Student: What surface does this nanobody cover?

Tutor: A largely hydrophobic stretch of strands on acetyl-CoA synthetase from Desulfococcus sp. 4484_242, with neighbouring loops, a helix and several acidic side chains. All structures and binding effects here are computed, not measured.

Student: The target sequence is: MKLNLSNADQVRAAFEVIMKNAGKVAPRENIVGTLLSPMVPPGQECIIGMIRDTQFGPVIMFGLGGIFVEVLKDVSFRVAPLADEDIDEMIREIKGYKILTGVRGEKAKDIESIKGVLAKLSEIVIDNPEINELDLNPVIVHEKGLSIVDSRVLIG

The starting binder is: EVQLQASGGGLVQAGGSLRLSCAASGSNFGIVSTAWYRQSPGKERELVAKSIGRRTDYADSVKGRFTISNDAAKNTVDLQMNSLKPEDTAVYYCNAFVLVFHPGGYTYEDVWGQGTQVTVSS

Here is the predicted structure of the unmutated complex.
């Protein structure tokens, strides 16, 4: 995975790499190491994650990362599979939503790319019950596309 | 440290209603899920109601009578209990699964409140 996931095909390719190695952590760490090395353009930090609940199954998380998470504690959750309405609501539900739409002269961030990652993650976790946790943190959202800087996958 | 405080228990006649409330406090956390459990003497603790996001689930014995709801402004989760029966007599515990934020990331914690007694007289 490179610096920018700007369309659905790039998102699908990134998650397919994760899927091909779902039972193995070492290839994930090598890919993560490469992503951590490149310079990443400025953007809005986000967190995207999944944890599997014994009652409801996979639960997907979205939030603003960095200082906003530490101060605002601003995350939302929905049970997969995610309908389009779930994705729209979980993004709009965070208190910091206006930051994504552009404030005080800043341009809007690529919310459609966020929706693409959430939709693909929903498909992956439904199709792969062995994934217990997944953490994309940070995800840097640009005016066009996003960059997944670090990822962790917990199998078992 | 994250803490849960349950309140609203008491004695009520069969057919009556009670509203339990669970307030979360602490710093640097986000709530993943909230739940109410109950435990009668001599029995195992059982799930009564659980909420994650917009999804809720209830024990069969309370469906249609109990409603779990969240109040984001107050950081509370409530359990509205209607049409109470003597069989609902138990200690009720609130539970939350939380993210605890720290520099560089977050961890998950399972947090329990102290129980609140509900007694339903016939």
């Amino acid at each position: 995975m490179k610096l920018n996931l700007s369309n659905a095909d790039q998102v699908r390719a990134a998650f397919e790499v994760i899927m091909k190695n779902a039972g193995k952590v070492a290839p994930r760490e090598n890919i993560v190491g490469t992503l951590l090395s490149p310079m990443v353009p400025p953007g809005q930090e986000c967190i995207i994650g999944m944890i599997r609940d014994t009652q409801f199954g996979p639960v997907i998380m979205f939030g603003l990362g960095g200082i906003f998470v530490e101060v605002l504690k601003d995350v939302s959750f929905r049970v997969a599979p995610l309908a389009d309405e779930d994705i729209d609501e979980m993004i709009r539900e965070i208190k910091g939503y206006k930051i994504l739409t552009g404030v005080r002269g800043e341009k809007a961030k690529d919310i459609e790319s966020i929706k693409g990652v959430l939709a693909k993650l929903s498909e992956i976790v439904i199709d792969n019950p062995e994934i217990n946790e997944l953490d994309l943190n940070p995800v840097i959202v640009h005016e066009k596309g996003l960059s997944i800087v670090d990822s962790r996958v917990l199998i078992g | 440290e994250v803490q849960l405080q349950a309140s609203g228990g008491g004695l009520v006649q069969a057919g009556g209603s009670l509203r339990l409330s669970c307030a979360a406090s602490g710093s640097n956390f986000g709530i993943v899920s909230t739940a109410w459990y109950r435990q009668s003497p001599g029995k195992e603790r059982e799930l009564v109601a659980k909420s994650i996001g917009r999804r809720t689930d209830y024990a069969d014995s309370v469906k249609g009578r109990f409603t779990i709801s969240n109040d984001a402004a107050k950081n509370t989760v409530d359990l509205q209990m209607n049409s109470l029966k003597p069989e609902d007599t138990a200690v009720y515990y609130c539970n939350a699964f939380v993210l605890v934020f720290h520099p560089g990331g977050y961890t998950y914690e399972d947090v329990w409140g102290q129980g609140t007694q509900v007694t339903v007289s016939s």

Numbering runs sequentially along each chain, not by an antibody scheme. In the binder's CDR2, Ile52 touches target Asp53, Phe56, Val59 and Val79. Does Ile52Leu weaken the interaction?

Tutor: No, the predicted interaction is essentially unaffected. Leucine keeps all those partners except Val79, so it seems a reasonable stand-in. Ile52 stays.

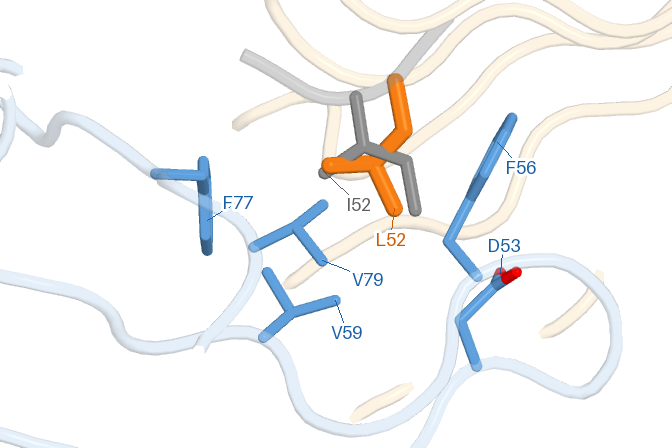
Ile52Leu is shown with the old side chain gray, the new orange, and target residues, including Phe56, Val59 and Val79, blue. The close-ups each come from a single predicted structure, whose polar contacts are dashed; the text goes by what most predictions agree on, which may be fewer bonds.

Student: Binder Asn28 grazes target Glu70 and Lys73, and binder Gly53 grazes target Phe77. Would changing both along with Ile52, as Asn28Arg/Ile52Pro/Gly53Ser, strengthen the grip?

Tutor: No, the predicted grip is far weaker, and no reliable binding arrangement emerges. Proline or the loss of glycine may distort CDR2, but the three effects can't be separated.

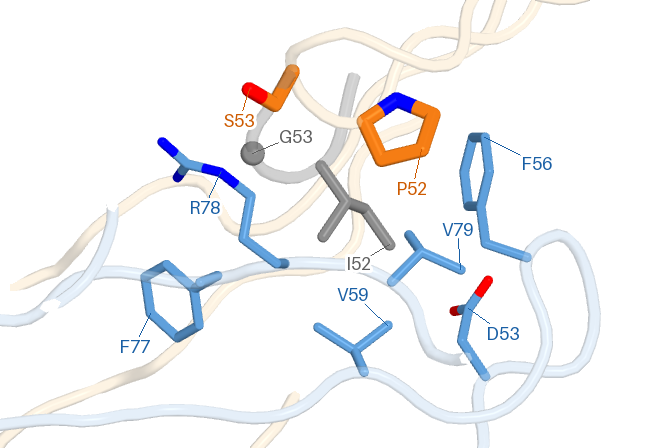
Ile52Pro and Gly53Ser appear with target Phe56, Val59, Phe77 and Val79.

Student: In CDR3, Tyr106 lies against target Ile47, Met61 and Asp135, hydrogen-bonding to the last. Does Tyr106Trp improve binding, or is it a liability?

Tutor: It's a severe predicted liability, leaving the binder's placement uncertain. Tryptophan lacks the hydroxyl and may be too bulky here.

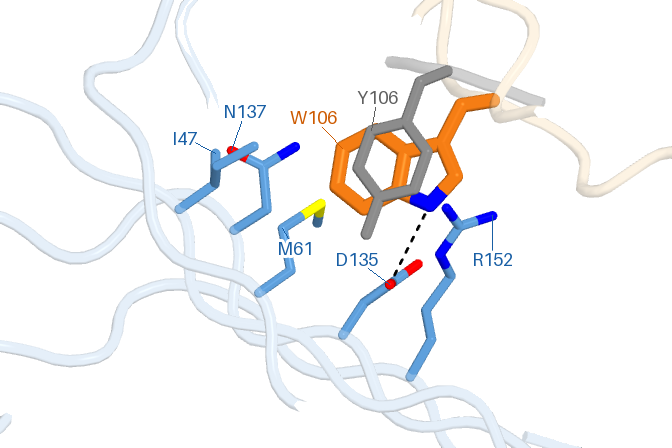
Tyr106Trp appears with target Ile47, Met61 and Asp135.

Student: CDR1's Val32 touches target Phe77, and CDR3's Tyr108 touches target Ile51 and Glu133. Is Val32Ile/Tyr106Phe/Tyr108Gln favourable or unfavourable?

Tutor: Strongly unfavourable in the prediction, with no dependable complex to inspect. Losing both a hydroxyl and an aromatic ring may undermine CDR3, though binder Ile32 could also contribute.

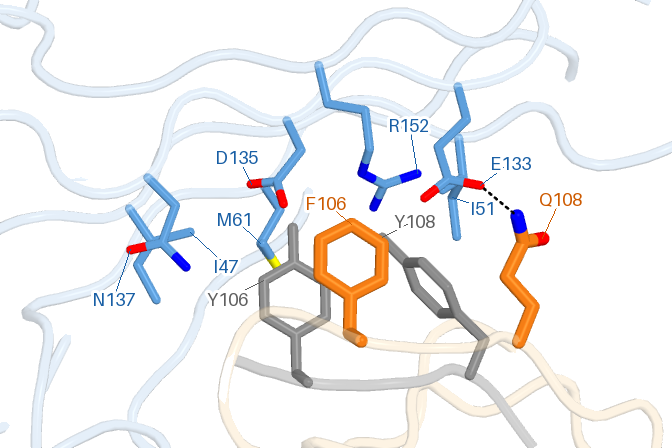
Tyr106Phe and Tyr108Gln appear with target Ile47, Ile51, Glu133 and Asp135.

Student: CDR3's Phe101 rests on target Val69 and Lys73. Does Phe101Leu outperform the best design so far, still the starting one?

Tutor: No, it is predicted to underperform. Leucine meets target Leu72 instead, and binder Tyr106 loses target Met61. Despite new contacts elsewhere, the ring probably seats this loop better.

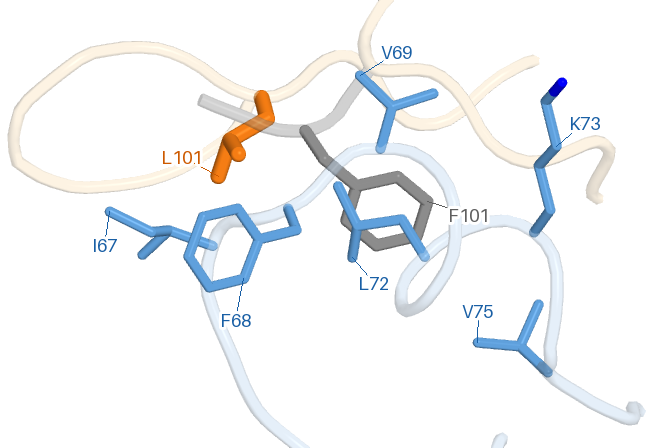
Phe101Leu appears with target Val69, Leu72 and Lys73.

Student: CDR3's Leu99 contacts target Met61 and Phe77. Does Asn28Phe/Leu99Phe/Tyr106Phe weaken the interaction?

Tutor: Yes, the modelled interaction weakens. Binder Phe99 trades target Met61 for Val69 and Val75, while binder Phe28 hardly engages. Binder Phe106 still packs but cannot hydrogen-bond to target Asp135, one plausible cost among several.

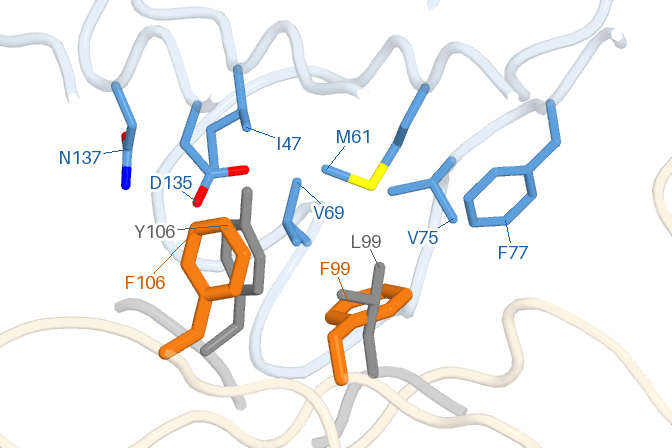
Tyr106Phe and Leu99Phe appear with target Met61, Val69, Phe77 and Asp135.

Student: CDR3's Phe97 sits against target Ile51. Would Phe97Leu strengthen the grip?

Tutor: Yes, predicted binding strengthens greatly, and this candidate becomes the best design so far. Leucine only brushes Ile51, so the contacts don't explain the gain. Perhaps the smaller side chain relieves crowding.

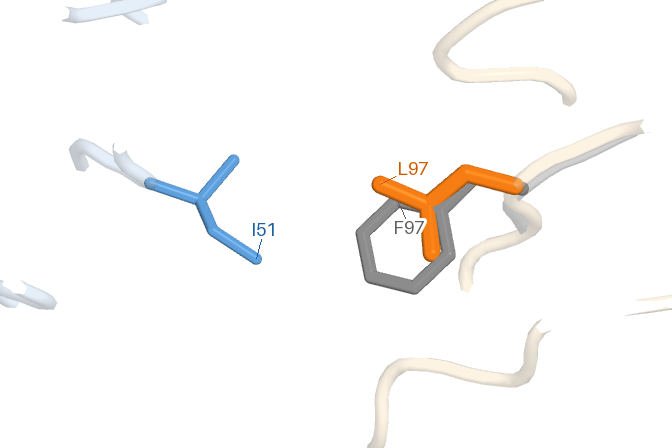
Phe97Leu appears with target Ile51.

Student: CDR2's Asp57 touches target Phe56. Does changing it and both contacting tyrosines, as Asp57Ile/Tyr106Phe/Tyr108Phe, improve binding, or is it a liability?

Tutor: It's a predicted liability. Binder Ile57 keeps target Phe56 and binder Phe108 adds target Met50, but the hydrogen bond to target Asp135 disappears again. That loss is a suspect, though it isn't isolated.

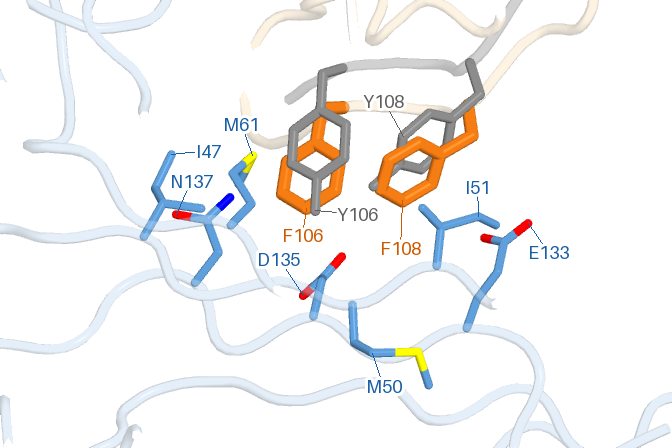
Tyr106Phe and Tyr108Phe appear with target Met50, Ile51, Met61 and Asp135.

Student: CDR3's Gly105 skims target Asn137. Is Gly105Ser favourable or unfavourable?

Tutor: Neither; it looks neutral in the prediction. Serine finds no lasting target contact, so its hydroxyl apparently adds nothing. Glycine stays.

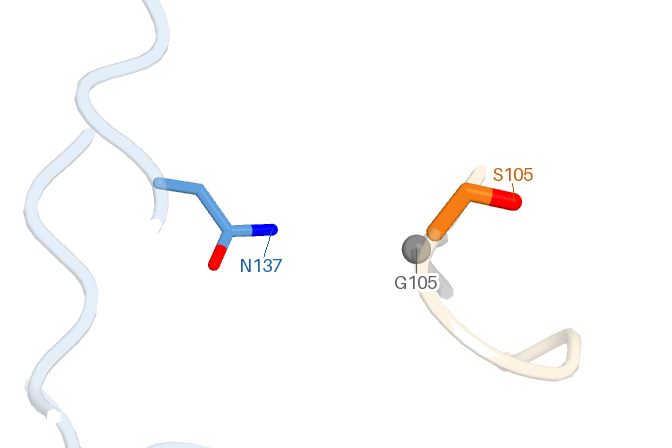
Gly105Ser appears with target Asn137.

Student: Returning to binder Asp57, beside target Phe56, is it correct that Asp57Glu outperforms the best design so far?

Tutor: No, predicted performance is on par, so it isn't kept. Glutamate still touches Phe56, and binder Lys50 gains a hydrogen bond to target Gln55. Keeping the same charge and packing partner may be why little changes.

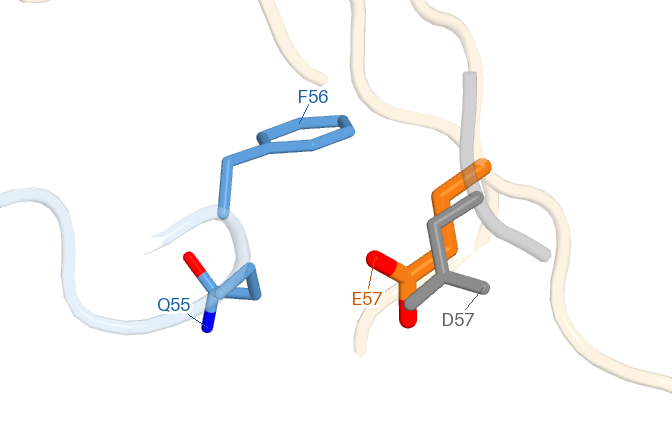
Asp57Glu appears with target Gln55 and Phe56.

Student: Does Val32Phe, replacing the valine against target Phe77, weaken the interaction?

Tutor: Yes, the predicted interaction is much weaker. The ring reaches target Ile51 and Val59 as well as Phe77, but more contacts need not mean a better fit. Its bulk may disturb the surrounding packing.

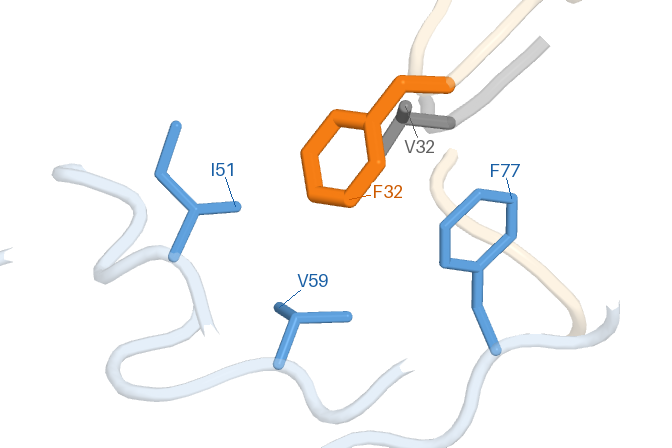
Val32Phe appears with target Ile51, Val59 and Phe77.

Student: Binder Arg55 touches target Phe56 and Val79, binder Tyr108 touches target Ile51 and Glu133, and CDR3's Asp110 has no consistent partner. Would Arg55Leu/Tyr108Trp/Asp110Tyr strengthen the grip?

Tutor: Yes, predicted binding strengthens, and all three are carried forward. Leucine keeps target Val79, tryptophan covers target Met50, Ile51 and Met61, and tyrosine hydrogen-bonds to target Asp53. Binder Arg54 loses its salt bridge to target Glu89. Broader hydrophobic packing and the new bond may outweigh that, but no single substitution can take the credit.

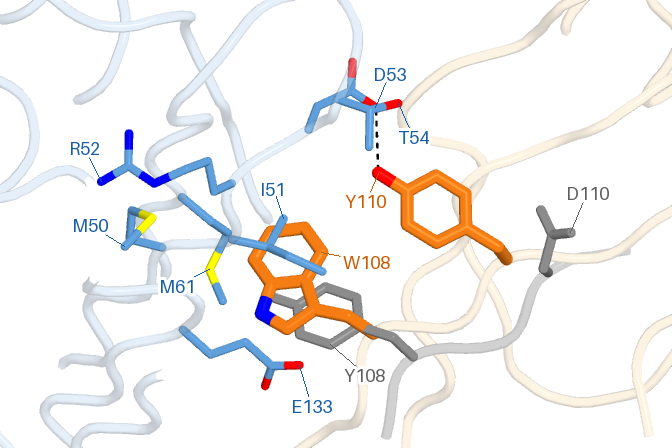
Tyr108Trp and Asp110Tyr appear with target Met50, Ile51, Asp53 and Met61.

Student: Binder Asp57 now hydrogen-bonds to target Gln55 besides touching Phe56. Does Asp57Ile alone improve binding, or is it a liability?

Tutor: It improves predicted binding and is kept. Isoleucine lies against both residues, while binder Lys50 picks up a hydrogen bond to Gln55. A nonpolar side chain probably suits the neighbouring ring. This hints that the tyrosine substitutions hurt the earlier candidate containing Ile57, although the background differs.

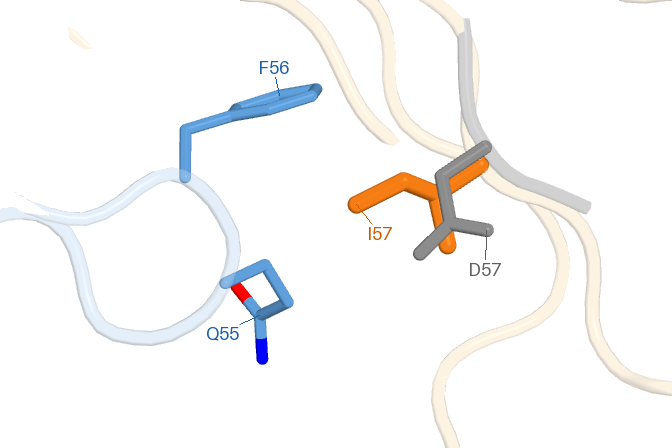
Asp57Ile appears with target Gln55 and Phe56.

Student: CDR1's Ser33 scarcely reaches target Phe56. Is Ser33Val favourable or unfavourable?

Tutor: Neither; the computed effect is neutral. Valine gains contact with Phe56 as binder Leu55 loses it, possibly an even exchange. Serine stays.

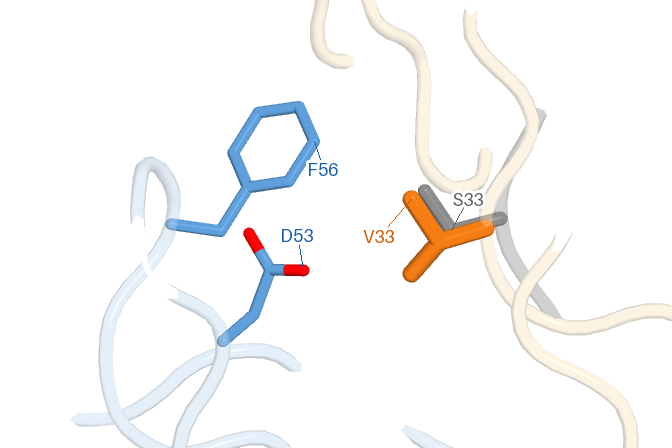
Ser33Val appears with target Asp53 and Phe56.

Student: At that same lightly engaged serine, does Ser33Leu outperform the best design so far?

Tutor: No, predicted binding is on par, so it isn't adopted. Leucine meets target Asp53, a charged partner that probably offers it little.

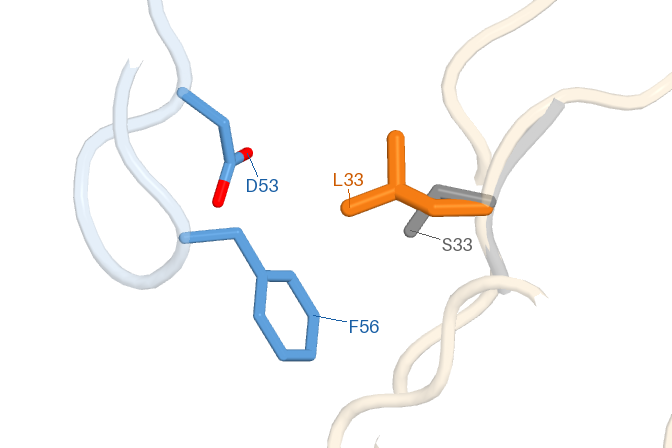
Ser33Leu appears with target Asp53 and Phe56.

Student: Which design is best overall?

Tutor: The one carrying Arg55Leu/Asp57Ile/Phe97Leu/Tyr108Trp/Asp110Tyr. It is predicted to bind far better than the start, with a confidently modelled interface.

Its sequence is: EVQLQASGGGLVQAGGSLRLSCAASGSNFGIVSTAWYRQSPGKERELVAKSIGRLTIYADSVKGRFTISNDAAKNTVDLQMNSLKPEDTAVYYCNALVLVFHPGGYTWEYVWGQGTQVTVSS

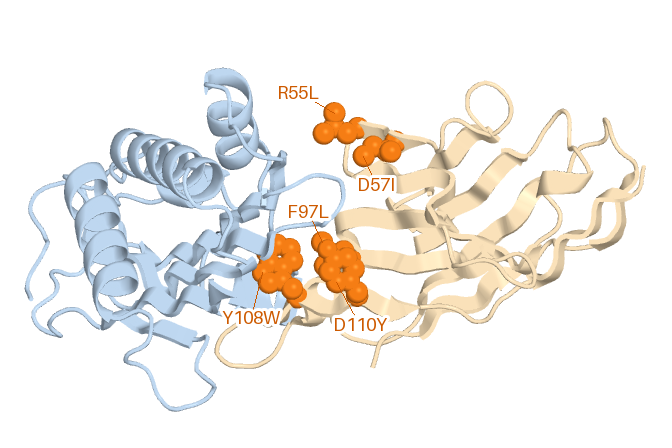
The whole final complex shows the target in pale blue, the binder in pale orange, and side chains that differ from the start as orange spheres.

Student: What does this target want from a binder?

Tutor: The predictions favour well-sized hydrophobic side chains, with polar partners for the target's acids. In CDR3, that means Tyr106 bonding to target Asp135, aromatic Phe101 against target Val69, Leu99 on target Met61, and leucine rather than phenylalanine at 97, beside target Ile51. Binder Trp108 over the target's methionines and Tyr110 bonding to target Asp53 are supported as a group with binder Leu55.

In CDR2, they favour aliphatic residues at 52, 55 and 57 around target Phe56, with binder Lys50 forming a salt bridge to target Asp53. The substitutions at binder positions 33 and 105 offer little.

They argue against phenylalanine at binder position 32, leucine at 101 and, less certainly, proline at 52. Every candidate replacing binder Tyr106 also fares worse, although only tryptophan is examined alone, so the predictions favour keeping that tyrosine.